Client: The target is glucoamylase from Symbiodinium, and the site centres on one of its helices.

Target sequence: MAGAGQLQTTPGQQGQKDRRRPDREKYREAAANRQVRLHEAAWDECIRRELAAAEAARAQKVAAGRGDSYEFSVQYATSFGQELYMVGSCEELGSWTLSRKVHMAWTDGNIWRAKLKIPLERGVIEYKYIVAQEDNCQWESGYNHRVECCTGGATLADSWGQG

Starting nanobody: QVQLQESGGGVVGPGGSLRLACAFSGRGFSDYSMAWFRQTPGEERDFVAAIGPLLGTISYGDFVEGRFTITRDNAKNTVNLQMNFLKPEDTADYYCAARLVTRDYVGEIYWGQGTQVTVSS

Backbone model:
């Protein structure tokens, strides 16, 4: 049985578990769209659950985190499927690690926002914005943005590429 | 390039145990969701178990009924499936699968070659 790189889409048995719905052939045709294969549905749900739990844990850490509140914003018009993220020097910004990048929220006017609590003892933090789509990441060019932590935090309106 | 190599299959009697291993070759194993599937001739692949990269979230197929345990070892780039209380119905080819999962991306599936498990008296 060859498994690597080949999709295993055979219509399944009828009536056993929910994955045997009458429209399996329609799902097979959509299998090039990686989210609709019937025999992979349980794995997709496991991935969805983990992503949701990781987002919830991150939001809870931010809400319960020590330090002062920092709101970051940057105006950037993305193409369909692109999202903005931050990565930076402190733990709260992922310690320059792409897998720990901070997801930003899009708001009207193509303004992307993120809010974090950062302890005063971080001192000076540096960070960059990242545009990501699927497994492609494009780092903001130029120098790192740089902020000195202060009591009371800050609201930071940044310009892309103007660190 | 991601490559997967299963091992540990074999023949056991009913009620016996086997431990499957999957060796992952490639970069970034710690960012992959790992899964086991099984297949009998003429049927679709059945989901057996999965374990995520971010929090280690685990799921099992309903037929597992608490008998199997999936684990991963990021230092050794392996995922294992401990199978206990095996039944003749567990006879199948077992496939390891890997899928890149990051906060913002879920990748394509890589499949292993499979390892045969046979449960017979």
């Amino acid at each position: 049985m060859a498994g690597a790189g080949q999709l295993q889409t055979t219509p399944g048995q009828q009536g056993q578990k929910d994955r045997r719905r009458p429209d399996r052939e329609k799902y097979r045709e959509a299998a090039a769209n990686r989210q609709v294969r019937l025999h992979e549905a349980a794995w997709d749900e496991c991935i969805r659950r983990e992503l949701a739990a990781a987002e919830a844990a991150r939001a809870q850490k931010v809400a319960a985190g020590r330090g002062d509140s920092y709101e970051f914003s940057v105006q950037y018009a993305t193409s369909f499927g692109q999202e903005l993220y931050m990565v930076g020097s402190c733990e709260e910004l992922g310690s320059w690690t792409l897998s720990r990048k901070v997801h930003m929220a899009w708001t009207d006017g193509n303004i992307w926002r993120a809010k974090l609590k950062i302890p005063l003892e971080r001192g000076v933090i540096e960070y960059k914005y990242i545009v990501a789509q699927e497994d492609n990441c494009q780092w903001e060019s130029g120098y790192n943005h740089r902020v000195e932590c202060c009591t009371g935090g800050a609201t930071l309106a940044d310009s892309w590429g103007q660190g | 390039q991601v490559q997967l190599q299963e091992s540990g299959g074999g023949v056991v009697g009913p009620g016996g145990s086997l431990r499957l291993a999957c060796a992952f070759s490639g970069r970034g194993f710690s960012d992959y969701s790992m899964a086991w599937f099984r297949q009998t001739p003429g049927e679709e692949r059945d989901f057996v178990a999965a374990i995520g990269p971010l929090l280690g979230t685990i799921s099992y197929g309903d037929f597992v009924e608490g008998r199997f345990t999936i684990t991963r070892d990021n230092a050794k780039n392996t995922v294992n499936l401990q199978m206990n209380f095996l039944k003749p119905e567990d006879t199948a080819d077992y496939y390891c699968a890997a899928r890149l999962v990051t906060r913002d991306y879920v990748g394509e599936i890589y499949w292993g070659q499979g390892t045969q498990v046979t449960v017979s008296s």

How do they meet?

Consultant: The structures are computed, and each mutation's effect is inferred from how a model rates the interface, not measured. Numbering is sequential along each chain.

Target Trp43 rests against binder Ser33, Ala35, Phe37, Phe47 and their neighbours. The CDR2 backbone hydrogen-bonds to target Glu50, while Arg99 and Arg103 in CDR3 form salt bridges with target Asp44 and Glu55, respectively.

Client: What do G56D and S59R do together in CDR2?

Consultant: They are predicted to be tolerated, without benefit. Binder position 56 keeps its backbone hydrogen bond to target Glu50. Arg59 still touches target Cys46 and adds Ala42, but loses serine's hydrogen bond to Arg49. Only gains are carried forward, so the parent stays.

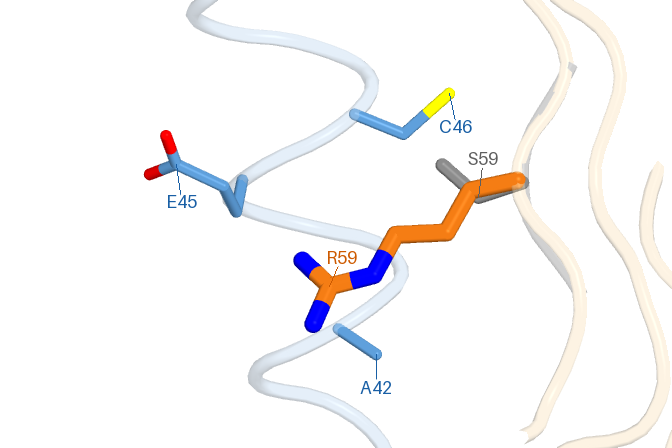
S59R near target Ala42, Glu45 and Cys46, with the old side chain gray, the new one orange and target residues blue. In every panel, a dashed line is a polar contact in that particular model; some don't hold up in repeat predictions, and the text doesn't count them.

Client: And R103N, in CDR3?

Consultant: The mutant is about as likely to bind, by the model. Asparagine gives up the salt bridge to target Glu55 but hydrogen-bonds to target Arg58, where two positive charges sit close in the parent. These effects may cancel.

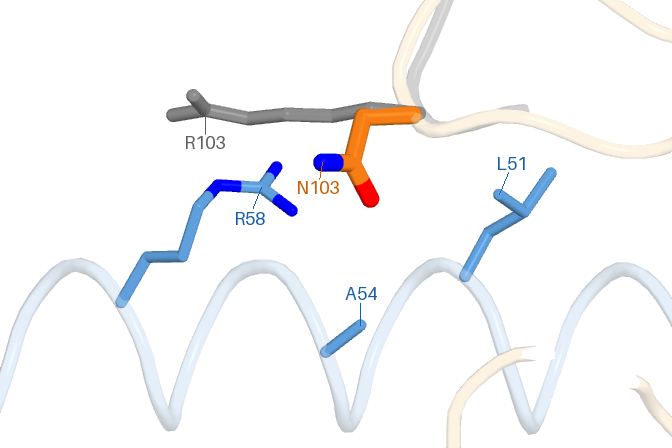
R103N with target Leu51, Ala54 and Arg58.

Client: What about V101M in the same loop?

Consultant: Predicted binding is essentially unchanged. Methionine keeps valine's hydrophobic contacts with target Ile47 and Leu51 and also reaches Glu50, to no evident advantage.

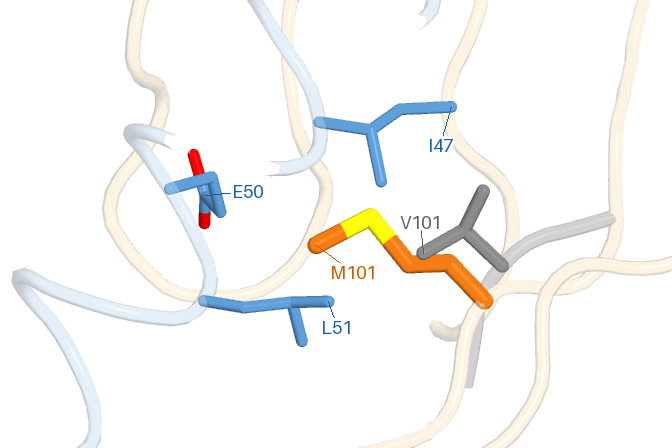
V101M with target Ile47, Glu50 and Leu51.

Client: How does G52L with Y105F fare?

Consultant: The pair is predicted to be neutral. In CDR2, Leu52 lies against target Cys46, Ile47 and Glu50, where glycine only grazes Glu50, but binder Ser33 loses contact with Ile47. Neither ring at CDR3 position 105 engages the target consistently.

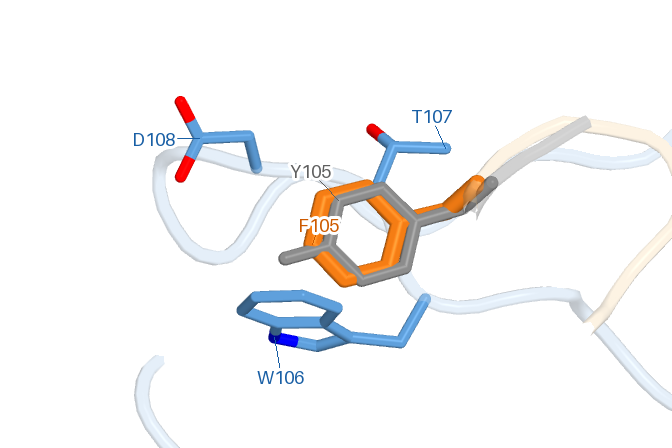
Y105F with target Trp106, Thr107 and Asp108.

Client: Does S33D in CDR1 matter?

Consultant: It is predicted to bind about as well. Like serine, aspartate hydrogen-bonds to target Trp43 and touches Ile47, so either small polar residue seems to fit. Binder Arg99 adds a hydrogen bond to the Trp43 backbone.

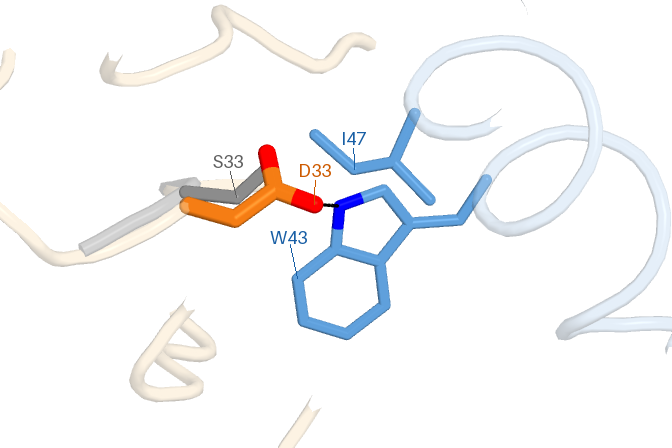
S33D with target Trp43 and Ile47.

Client: And A98I, near the base of CDR3?

Consultant: There is no predicted gain or loss. Both residues only brush target Trp43. The binder shifts, bringing its Pro53 against target Glu50 and its Arg99 against Ile47, without apparent benefit.

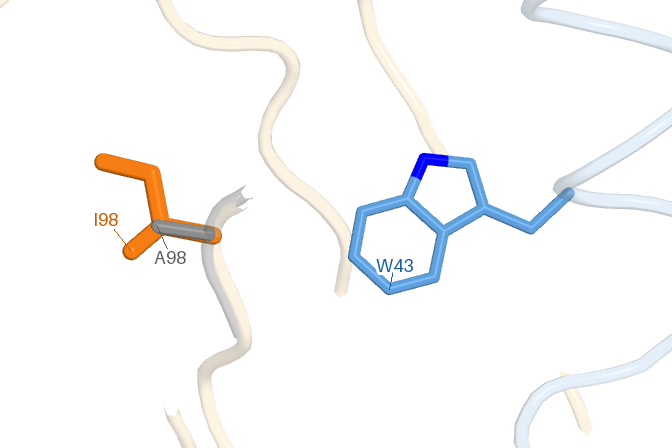
A98I with target Trp43.

Client: What happens with I58T in CDR2?

Consultant: The prediction hardly moves. Isoleucine skims target Cys46 and Arg49, and threonine makes no lasting contact, so there is probably little to lose.

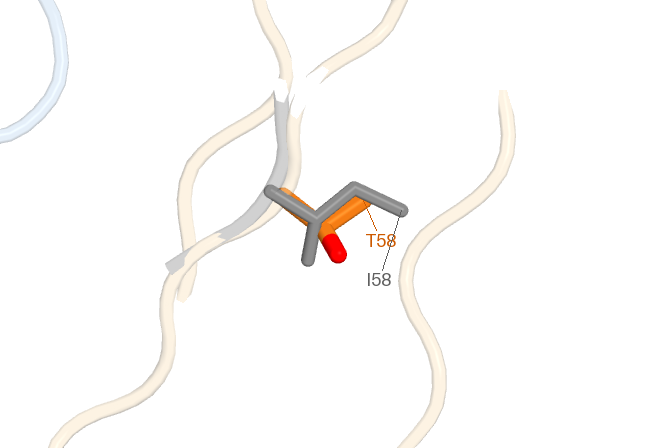
I58T, with no target residue near enough to draw.

Client: And I109Q, late in CDR3?

Consultant: It is predicted to be tolerated. Glutamine stays against target Trp43 but leaves Glu40. Binder Ser33 and Ala50 also lose their packing against Trp43, as does Leu55 against target Glu50. The contacts don't explain why this costs so little.

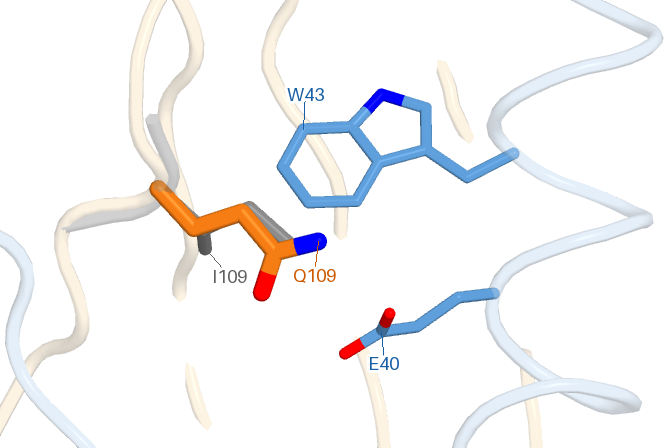
I109Q with target Glu40 and Trp43.

Client: What does T102V do?

Consultant: By the model, binding is about equally likely. Swapping a hydroxyl for a methyl leaves this CDR3 residue at the fringe of target Leu51. The starting design remains the parent.

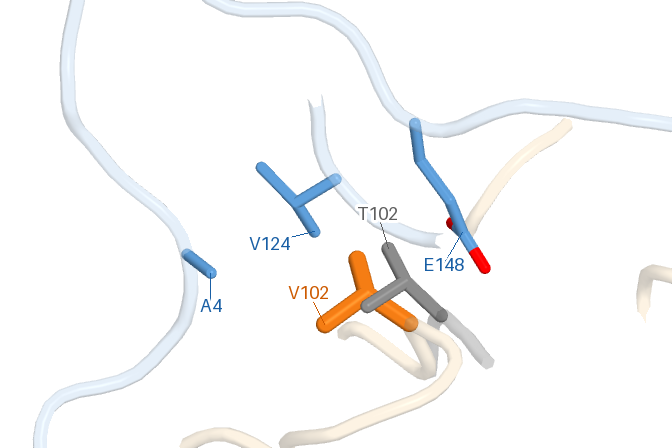
T102V with target Ala4, Val124 and Glu148.

Client: How about V106L, also in CDR3?

Consultant: This mutant is predicted to bind better and becomes the parent. Leucine sits against target Ile47, as valine does, while the pose adjusts and binder Leu54 meets target Leu51. The longer side chain may seat the binder better on this hydrophobic patch, though its own contacts don't show why.

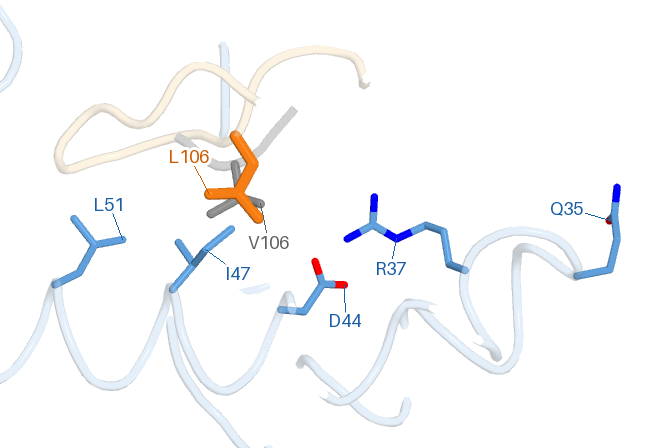
V106L with target Asp44, Ile47 and Leu51.

Client: What does D104N do to that parent?

Consultant: It brings a large predicted gain and is carried forward. In the parent, binder Asp104 touches target Tyr85 and forms a salt bridge with Lys101. Asn104 settles instead among target Glu83, Ala105, Trp106 and Trp112. It hydrogen-bonds to target Glu83, His103 and the backbones of Met104 and Trp106, and pairs backbone to backbone with Gln8.

An amide can donate hydrogen bonds that a carboxylate cannot, and escapes repulsion from Glu83, which plausibly explains the move. Binder Thr102 now also bonds to Glu83, and binder Arg27 pairs with target Asp135, while binder Tyr105 leaves target Glu134.

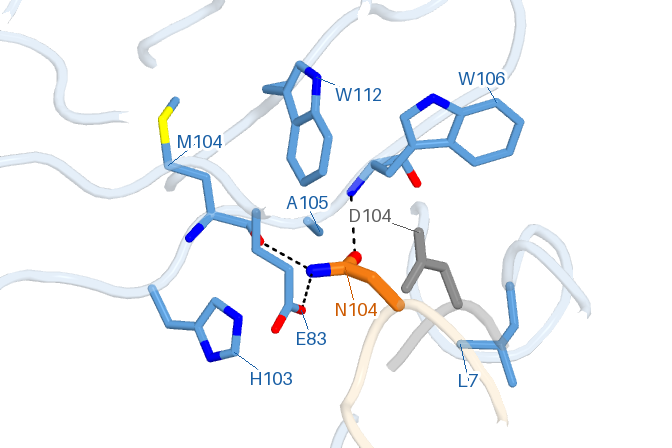
D104N with target Glu83, His103, Met104, Ala105, Trp106 and Trp112.

Client: And L55Y together with L106A?

Consultant: That mutant is far less likely to bind, by the model, so the parent stays. Binder Leu55 normally lies along target Glu50, Ala53 and Ala54, and binder Leu106 against target Leu7 and Ile47. The mutant cannot be placed reliably, so its contacts are unknown. Tyrosine might crowd the helix or alanine might leave a gap, but neither mutation can be singled out.

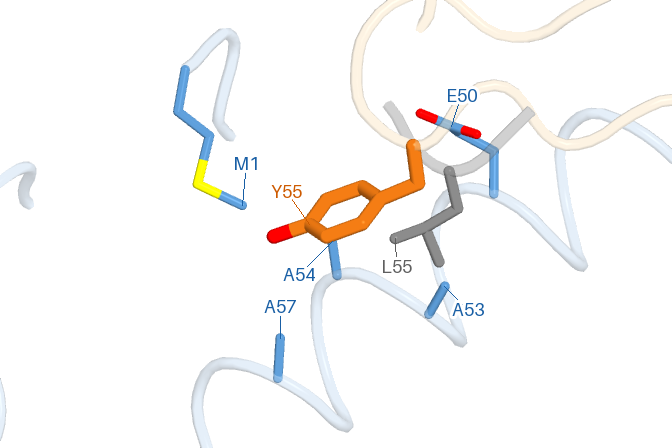
L55Y with target Glu50, Ala53, Ala54 and Ala57.

Client: What about Y105H?

Consultant: It is predicted to be neutral and is not kept. Binder Tyr105 now lies against target Gln8, Phe80, Gly81 and Glu83. Histidine's ring preserves that and adds hydrogen bonds to Gln8 and Glu83. Perhaps offsetting this, binder Thr102 loses its packing against Glu83, and Asn104 its bond to target His103.

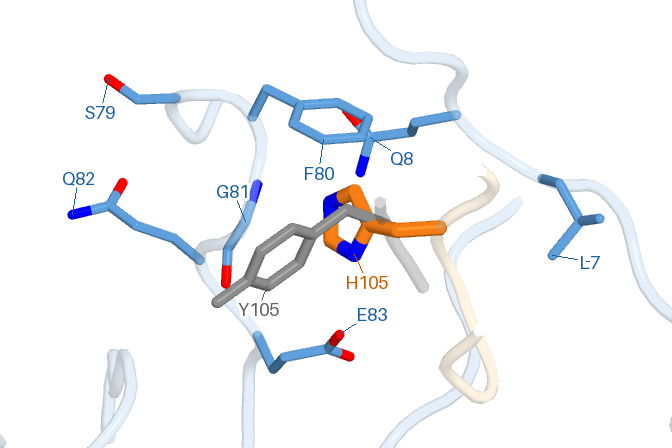
Y105H with target Gln8, Phe80, Gly81 and Glu83.

Client: How do G28P and P53N fare together?

Consultant: They are predicted to be advantageous, and both join the parent. In CDR1, Pro28 meets target Glu134, where glycine has no stable contact. In CDR2, Asn53 hydrogen-bonds through its backbone to target Glu50, plausibly using the NH that proline lacks.

Binder Leu100 also reaches target Phe80, and Tyr105 bonds to target Thr78 and the Ser79 backbone. Some contacts go, including binder Arg27's bridge to target Asp135. Either mutation, or both, could be responsible.

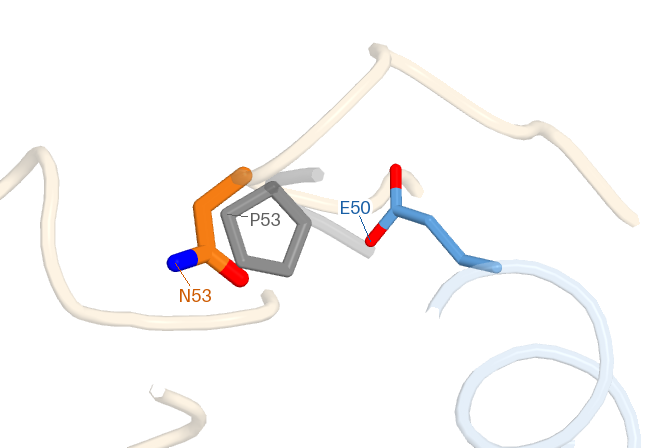
P53N with target Glu50.

Client: And R103L?

Consultant: That is a large predicted loss, and the parent stands. Here binder Arg103 bridges to target Glu55, bonds to the His103 backbone and lies along Arg58, Met104 and Ala105. Leucine keeps only packing against Glu55. Binder Arg27 and Pro28 also lose target Glu134, and Leu100 loses target Phe80. Since asparagine is tolerated in the starting design, hydrogen bonding may matter more than charge, or arginine may matter more in this pose.

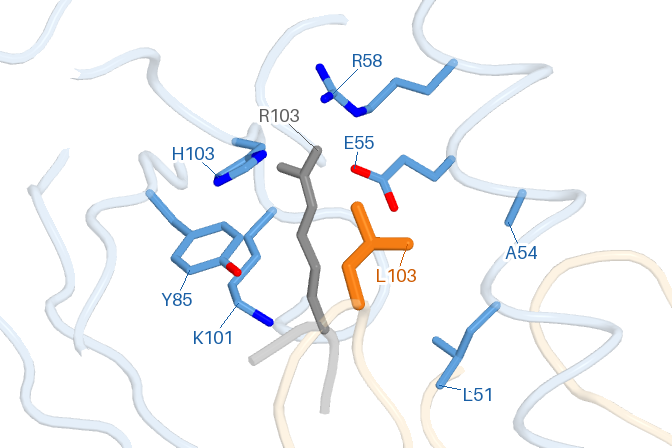
R103L with target Glu55, Arg58 and His103.

Client: Which design comes out best?

Consultant: The one carrying G28P, P53N, D104N and V106L. It is predicted to bind far better than the start, with a confidently modelled interface.

Final sequence: QVQLQESGGGVVGPGGSLRLACAFSGRPFSDYSMAWFRQTPGEERDFVAAIGNLLGTISYGDFVEGRFTITRDNAKNTVNLQMNFLKPEDTADYYCAARLVTRNYLGEIYWGQGTQVTVSS

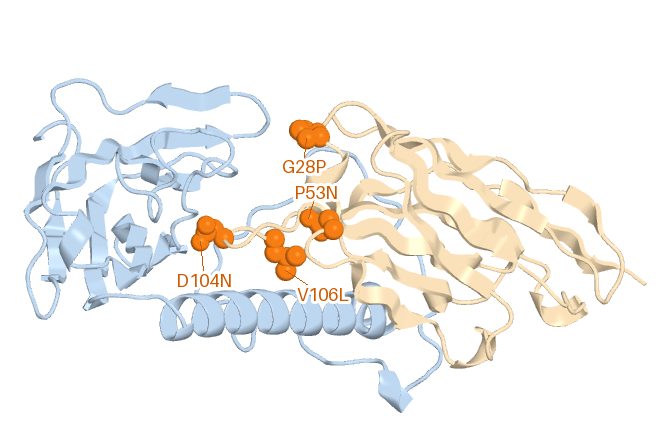
The final complex, with the target pale blue, the binder pale orange and the mutated side chains as orange spheres.

Client: So what does this target want from a binder?

Consultant: The predictions favor surrounding target Trp43 with small residues at binder positions 33, 35, 50 and 97 and aromatic ones at 37 and 47, with binder Arg99 pairing with target Asp44. They favor a CDR2 backbone, from 53 to 57, that hydrogen-bonds to target Glu50, and hydrophobic side chains at binder 54, 101 and 106 over target Ile47 and Leu51, with leucine preferred to valine at 106.

Beyond the helix, the clearest preference is a neutral amide at binder 104, flanked by arginine at 103 and a hydrogen-bonding ring at 105. The predictions argue against aspartate at 104, leucine at 103, and L55Y combined with L106A. Extra contacts alone, as with methionine at 101, need not improve predicted binding.